The target was the Pre-C2HC domain-containing protein from Trichonephila clavata.

Target sequence, possibly a single domain of the protein: MKQEFDSIPPLSERPLKVVIKGLLASTDINDIKTDLTNQGFPIIKVAQLTQRQSKFPLPLFMVEIRKHVPDAPDIFDLRKCCYLSVTVDWFRKRPGAT

Starting nanobody, numbered sequentially along the chain: QVQLQESGGGLVQAGSSLRLACAATGSTSSILAIGWYRQAPGKQRGMVAIIDSGGVTRYADSVKGRFTISRDNAKNTVYLQMNSLKPEDTATYYCHAVAIRTTYGGIELEDYWGQGTQVTVSS

Backbone model:
Amino acid sequence: MKQEFDSIPPLSERPLKVVIKGLLASTDINDIKTDLTNQGFPIIKVAQLTQRQSKFPLPLFMVEIRKHVPDAPDIFDLRKCCYLSVTVDWFRKRPGAT
Amino acid sequence: QVQLQESGGGLVQAGSSLRLACAATGSTSSILAIGWYRQAPGKQRGMVAIIDSGGVTRYADSVKGRFTISRDNAKNTVYLQMNSLKPEDTATYYCHAVAIRTTYGGIELEDYWGQGTQVTVSS
């Protein structure tokens, strides 16, 4: 792979990353993706967060959403997913863990 | 933040029982899962038992059927009941929690560790 090719998307084109809270740790990520897609969100990826060392599944789901899609709803207005009440927050990895 | 304090370790004979306690203080509502790891001299630290906020548990294969993790939400305390102790259970036992930390611009996951309590099982 050559360096500096235009295959890298601009920062403004990178997906929005959020975390969904309120779902069961046992929730199937494919069900989450289907539910959100049916509600009109332009979902790219759903991943369950895990505890770093044990890989124990946490009841948190990271969702990547395509930005700048016309008429797409705002993910921060999401209230329900997979029949449960949920909340949405920005996702950030902790900088410089100490 | 979260502070974790272990208690209940000691020296016991094989076949005996012990109950460890991990008292959590601080921002305890942010804890997503809490549990126990152990480390014997010369070995890597390994998971023993975990319990999440919904009561779902996981155990290392070597302790299944002998150890039970439980919570007392009113006291913000997690217990590890260790039955039928064996010499190979000898280790320093550490309480661990993973919690949500709210920062400017979003949430992060943070790991918290206690100082450890020694469990020694003599044959």

Every structure and effect described here came from computational prediction, and none was measured.

## Mutant 1: p.Ile34Met

With p.Ile34Met, the binder was predicted to bind the target more avidly than the starting design did. Neither isoleucine nor methionine made steady contact with the target from this CDR1 position, but the binder's Leu109, in CDR3, gained packing against target Leu60. The benefit was presumably indirect, perhaps because the more flexible methionine let the nearby loops settle differently. This mutant became the parent.

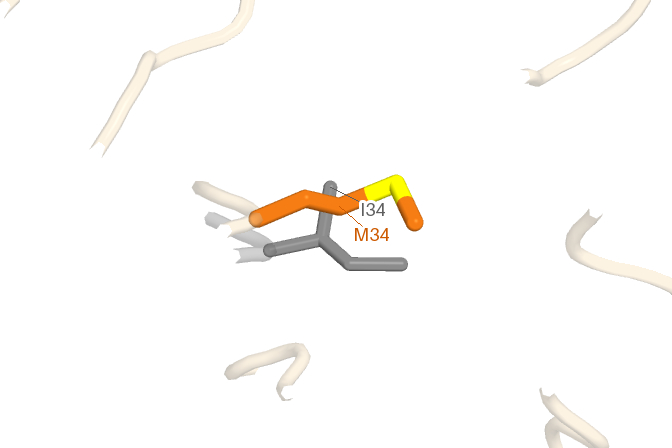
The p.Ile34Met site, with the old side chain in gray and the new one in orange; target residues, blue in these close-ups, are too distant to appear here. In every panel, a dashed line is a polar contact in that particular model; the text counts only contacts that most of the models share.

## Mutant 2: p.Ile50Arg

Judged against the parent, the p.Ile50Arg mutant's modelled hold on the target was far looser. The binder's Ile50, in CDR2, had rested against the aromatic ring of target Phe56, and with arginine there the complex could not be modelled with confidence. A long, charged side chain was probably a poor replacement for a compact hydrophobic one at this spot.

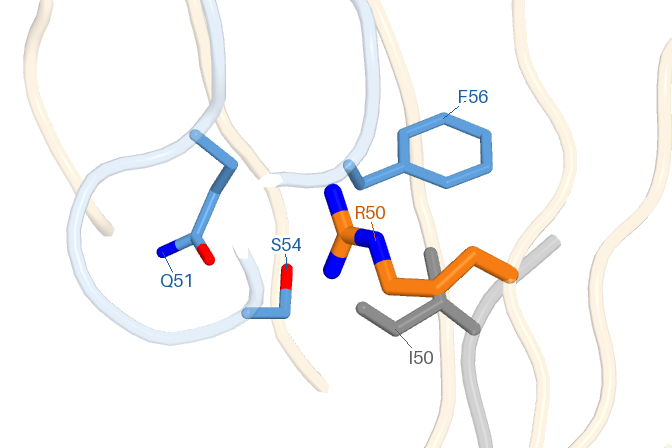
Close-up of p.Ile50Arg with target Gln51, Ser54 and Phe56.

## Mutant 3: p.Asp52Lys

The p.Asp52Lys mutant's predicted affinity fell sharply. The binder's Asp52, another CDR2 residue, had also lain against target Phe56, and the lysine version yielded no reliable binding arrangement. Lysine is longer than aspartate and opposite in charge. Its bulk may have crowded the ring, and a positive charge may have been unwelcome near a target loop already rich in lysine and arginine.

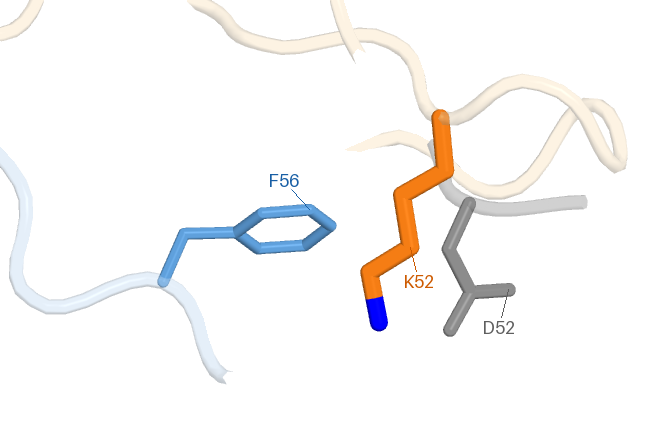
Close-up of p.Asp52Lys with target Phe56.

## Mutant 4: p.Ile50Phe

The p.Ile50Phe mutant was expected to bind much less avidly than the parent. Aromatic rings often pack well together, yet replacing the isoleucine beside target Phe56 with phenylalanine left the binder's placement uncertain. Together with the arginine result, this suggested that position 50 needed a particular shape and that hydrophobicity alone was not enough.

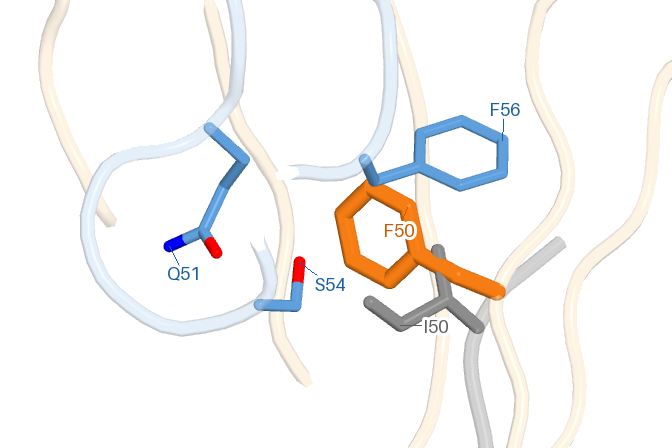
Close-up of p.Ile50Phe with target Gln51, Ser54 and Phe56.

## Mutant 5: p.Arg58Ala

Computed affinity after p.Arg58Ala was reduced. In the parent, Arg58 of CDR2 both packed against target Phe56 and hydrogen-bonded to the backbone of target Ser54. Alanine kept the packing but could not supply the bond.

The losses spread into CDR3, where His96 gave up its hydrogen bond to target Gln51, Ile107 its backbone bond to target Arg92, and Leu109 its contact with target Leu49. The arginine may therefore have helped align the wider interface.

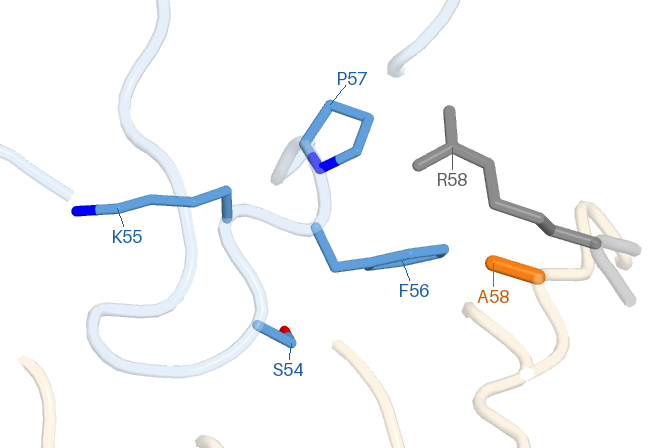
Close-up of p.Arg58Ala with target Ser54, Lys55, Phe56 and Pro57.

## Mutant 6: p.Val56Phe

Following p.Val56Phe, predicted binding was weakened. The binder's Val56, in CDR2, had only grazed target Phe56, whereas the new phenylalanine packed against both that ring and target Pro57. Meanwhile, the binder's Leu109 lost contact with target Leu60. The larger side chain may have shifted the binder enough to cost more in CDR3 than it gained locally.

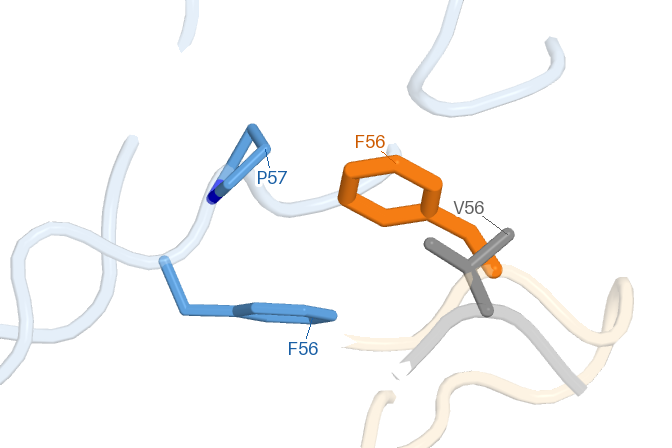
Close-up of p.Val56Phe with target Phe56 and Pro57.

## Mutant 7: p.Asp52Tyr

The binder carrying p.Asp52Tyr was predicted to bind far less avidly than the parent. Where aspartate had sat against target Phe56, tyrosine gave no trustworthy model of the complex. Because tyrosine is neutral, the positive charge of the earlier lysine could not be the whole explanation at this position. Both replacements added bulk and removed the carboxylate, and either change could have been responsible.

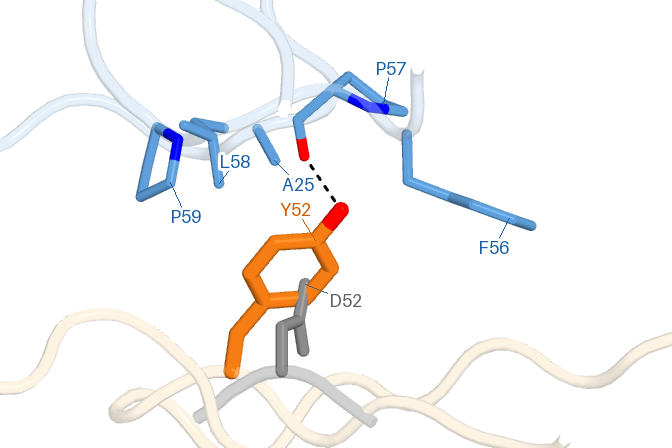
Close-up of p.Asp52Tyr with target Ala25, Phe56, Pro57, Leu58 and Pro59.

## Mutant 8: p.Arg58Leu

Compared with the parent, the p.Arg58Leu mutant had a looser predicted grip on the target. Like alanine, leucine preserved the contact with target Phe56 but could not bond to the backbone of target Ser54. Target Gln51 also lost its hydrogen bonds to the binder's Tyr37 and His96, along with its packing against His96. Restoring hydrophobic bulk was apparently no substitute for the polar tip of arginine.

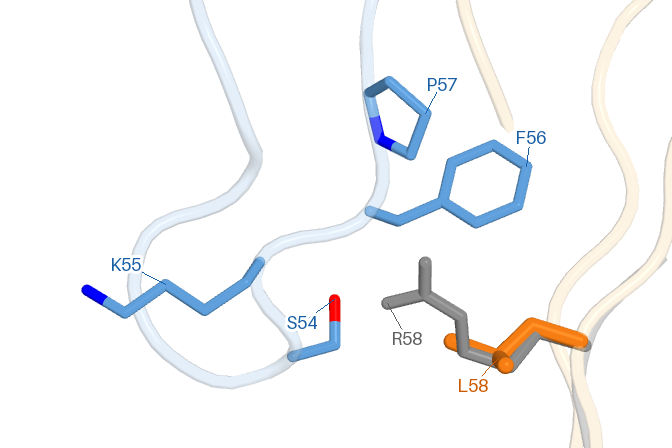
Close-up of p.Arg58Leu with target Ser54, Lys55, Phe56 and Pro57.

## Mutant 9: p.Leu32Tyr

The p.Leu32Tyr mutant's computed affinity decreased steeply. The binder's Leu32, in CDR1, had nestled against target Leu58 and Leu60 to form a small hydrophobic cluster. With tyrosine, the prediction did not settle on a convincing complex. A larger, flat ring ending in a hydroxyl group probably fitted this patch less well than a branched aliphatic side chain.

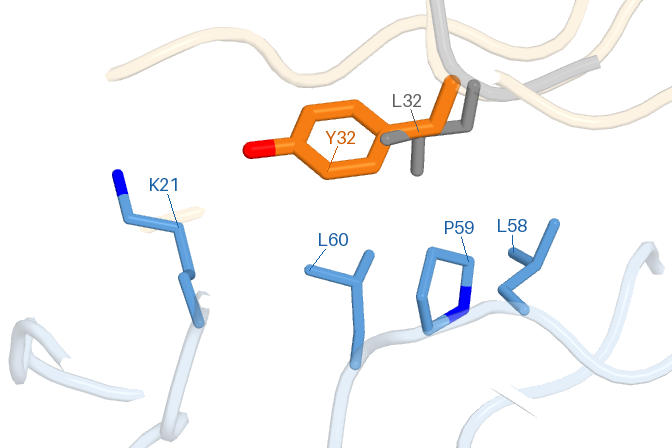
Close-up of p.Leu32Tyr with target Lys21, Leu58, Pro59 and Leu60.

## Mutant 10: p.Gly106Val

The p.Gly106Val mutant was expected to bind less avidly than the parent. Gly106, in CDR3, had just brushed target Trp90, while valine reached target Trp90, Arg92 and Lys93. These added contacts did not explain the decline. One possibility was that the loop needed glycine's backbone freedom immediately before Ile107, whose main chain paired with the target's.

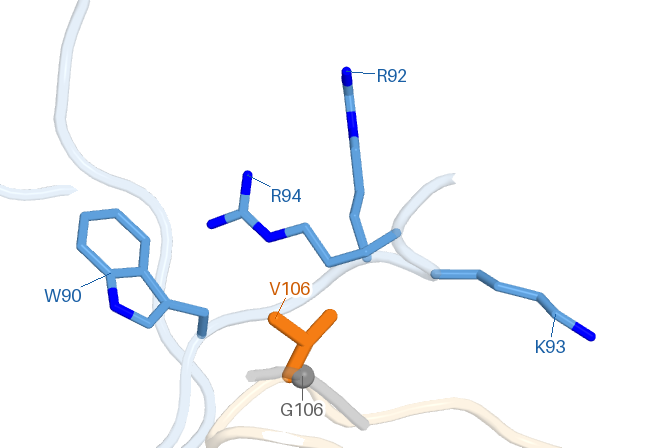
Close-up of p.Gly106Val with target Trp90, Arg92, Lys93 and Arg94.

## Mutant 11: p.Ile107Phe

Predicted affinity after p.Ile107Phe was lower. The binder's Ile107 had packed against target Val19 and Asp89 while forming backbone hydrogen bonds with target Trp90 and Arg92. Phenylalanine kept Val19 and reached target Leu49 and Leu60, but lost Asp89 and the backbone pairing.

The ring seemed to displace its CDR3 neighbors, since Ile100 no longer touched target Leu60 and Leu109 no longer touched target Leu49. The binder's Arg101 also came close to the like-charged target Arg94. Isoleucine, which favors an extended backbone, probably suited this strand-like pairing better.

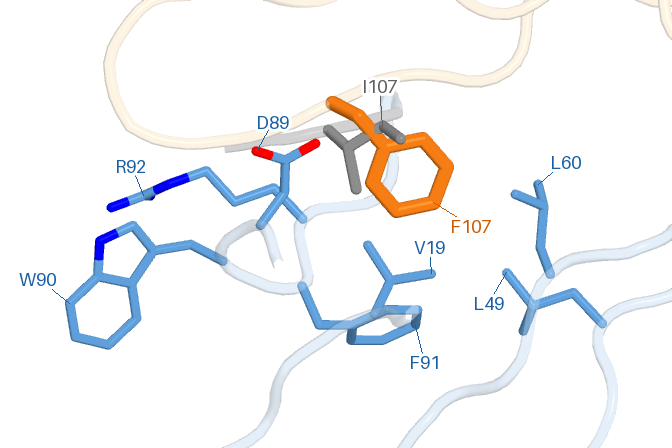
Close-up of p.Ile107Phe with target Val19, Leu49, Leu60, Asp89, Trp90, Phe91 and Arg92.

## Mutant 12: p.Gly54Ala

Following p.Gly54Ala, modelled binding was enhanced. This CDR2 position had no consistent contact with the target before or after the substitution, so contacts offered no explanation. Alanine restricts the backbone more than glycine does and may have steadied the loop that faced target Phe56. The mutant became the new parent, carrying p.Ile34Met + p.Gly54Ala.

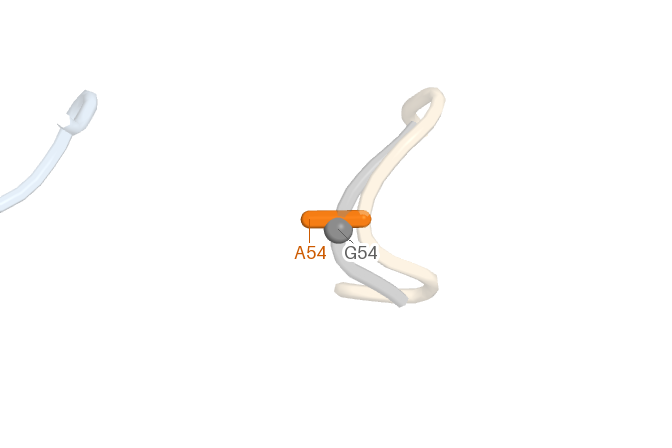
Close-up of p.Gly54Ala, with no target residue near enough to be drawn.

## Mutant 13: p.Glu108Gln

With p.Glu108Gln, the binder was expected to bind about as avidly as the parent. Glu108, in CDR3, had lain against target Arg92, and glutamine lay against target Arg94 instead. The two side chains are nearly the same size, so the result suggested that the negative charge contributed little in this parent, despite the nearby arginines. The substitution was not carried forward.

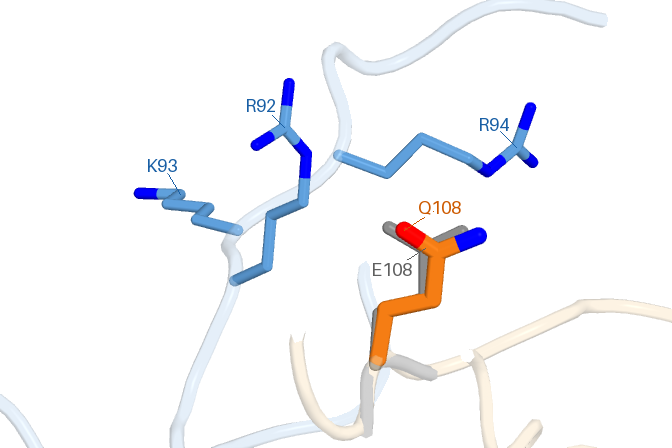
Close-up of p.Glu108Gln with target Arg92, Lys93 and Arg94.

## Mutant 14: p.Thr103Pro

Set against the parent, the p.Thr103Pro mutant's predicted hold on the target was firmer. Thr103, in CDR3, had made only glancing contact with target Lys93, and proline was similarly peripheral, skimming target Lys93 and Arg94. Next door, however, the binder's Tyr104 gained packing against target Pro95. Proline's constrained backbone may have shaped the loop so that the tyrosine could meet this residue. The parent now carried p.Ile34Met + p.Gly54Ala + p.Thr103Pro.

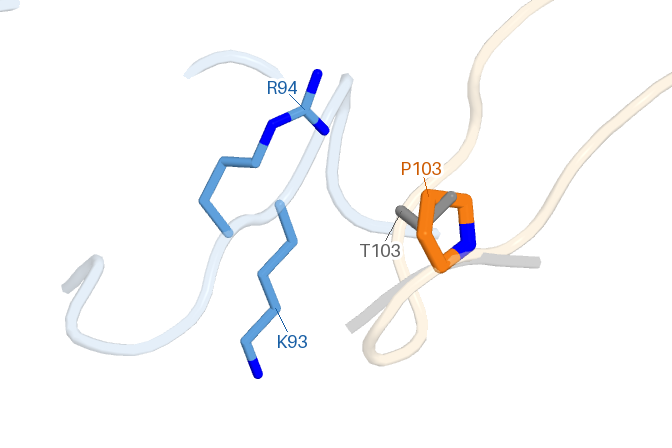
Close-up of p.Thr103Pro with target Lys93 and Arg94.

## Mutant 15: p.Arg58Ala

When p.Arg58Ala was introduced into this updated parent, computed affinity decreased. Alanine again kept contact with target Phe56 and forfeited the hydrogen bond to the backbone of target Ser54. The binder's Ile107 picked up a contact with target Lys21, which evidently did not compensate. That backbone bond was lost in every substitution of Arg58, making it the likeliest shared cause.

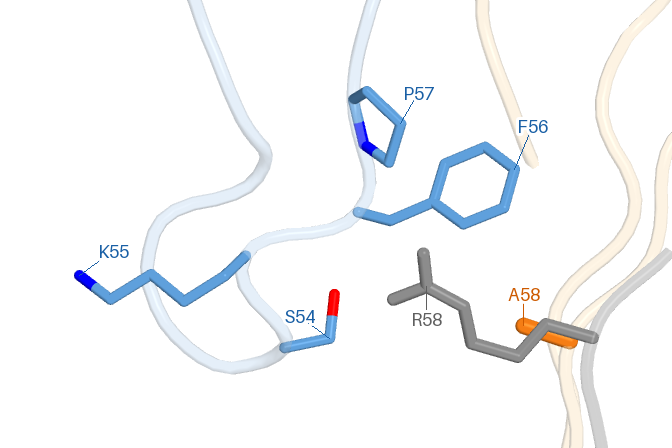
Close-up of p.Arg58Ala in the updated parent, with target Ser54, Lys55, Phe56 and Pro57.

## Mutant 16: p.Ile50Val

The p.Ile50Val mutant was predicted to bind far less avidly than the parent. Valine, just one carbon smaller than isoleucine, still touched target Phe56, and the binder's Ile107 gained contact with target Lys21. However, the binder lost the backbone hydrogen bond between its framework residue Arg45 and target Gln53, the bond from Asp111 to target Gln51, and the packing of Glu108 against target Arg92.

Since larger and smaller replacements had both fared badly, isoleucine seemed to provide a close fit that positioned the target loop for its other interactions.

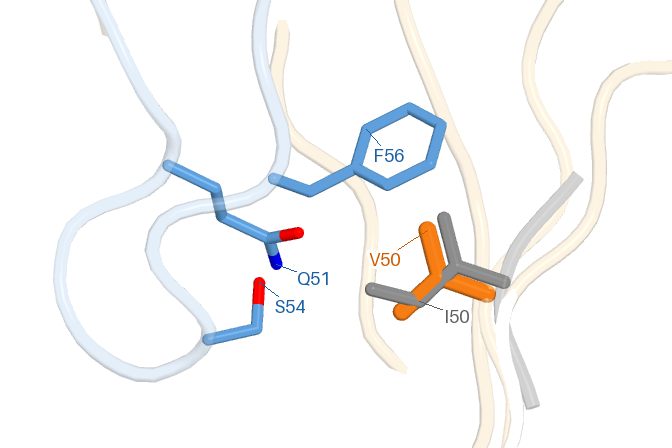
Close-up of p.Ile50Val with target Gln51, Ser54 and Phe56.

## Mutant 17: p.Leu32Lys

Modelled affinity after p.Leu32Lys was greatly reduced. Leucine had packed against target Leu58 and Leu60, but lysine made only marginal contact with them. The binder's Ile107 again reached target Lys21 without rescuing the result. Like the tyrosine tried earlier, lysine has a polar end and lacks leucine's compact branching, so it probably covered this hydrophobic patch poorly.

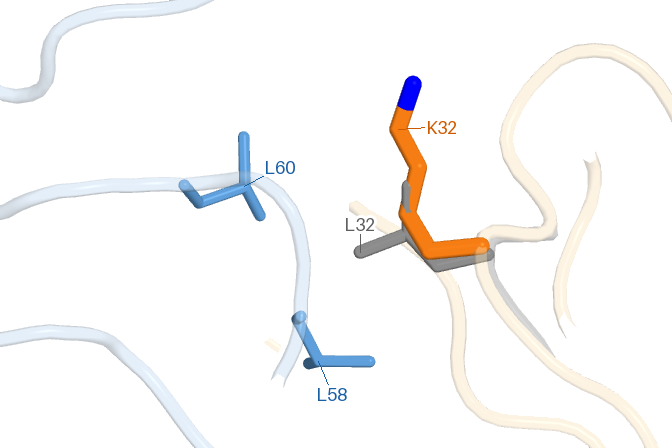
Close-up of p.Leu32Lys with target Leu58 and Leu60.

## What the predictions favored

The best design carried p.Ile34Met + p.Gly54Ala + p.Thr103Pro. Its predicted binding was far better than that of the starting nanobody, although the modelled interface was only moderately confident.

Final sequence: QVQLQESGGGLVQAGSSLRLACAATGSTSSILAMGWYRQAPGKQRGMVAIIDSAGVTRYADSVKGRFTISRDNAKNTVYLQMNSLKPEDTATYYCHAVAIRTPYGGIELEDYWGQGTQVTVSS

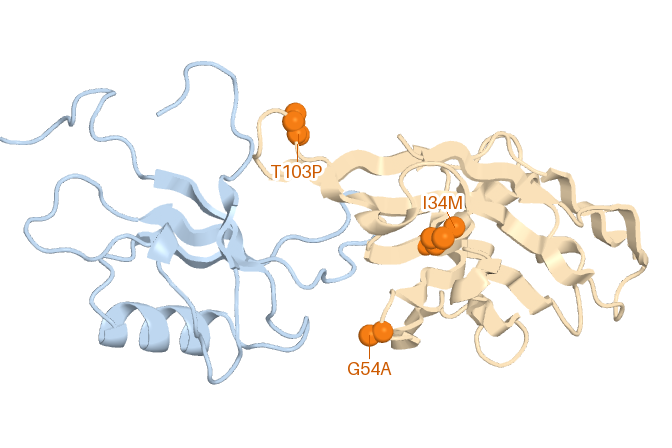
The whole final complex, with the target in pale blue, the binder in pale orange and the side chains that differ from the start as orange spheres.

The predictions favored a close fit around target Phe56, provided by the binder's Ala33, Ile50, Asp52 and Arg58. Position 50 preferred isoleucine to both larger and smaller residues, position 52 preferred the short aspartate, and position 58 benefited from an arginine able to bond to the backbone of target Ser54. Nearby, target Gln51 formed hydrogen bonds with the binder's Tyr37, His96 and Asp111, although those positions were never varied.

Target Leu49, Leu58 and Leu60 were met by aliphatic side chains from the binder's Leu32, Val98, Ile100 and Leu109, and leucine at position 32 was strongly preferred to tyrosine or lysine. Further along CDR3, the models favored glycine at 106 and isoleucine at 107, whose backbone paired with target Trp90 and Arg92, while Tyr104 rested against target Arg94 and Pro95. The binder's Glu108 formed a salt bridge with target Arg94 in the final model, though glutamine had served about as well in an earlier parent.

The changes to avoid were new aromatic bulk or positive charge at the tested packing sites, and the loss of backbone hydrogen bonds. The predicted gains all came from positions with little or no target contact, which suggested keeping the contact residues and adjusting the loops that hold them in place.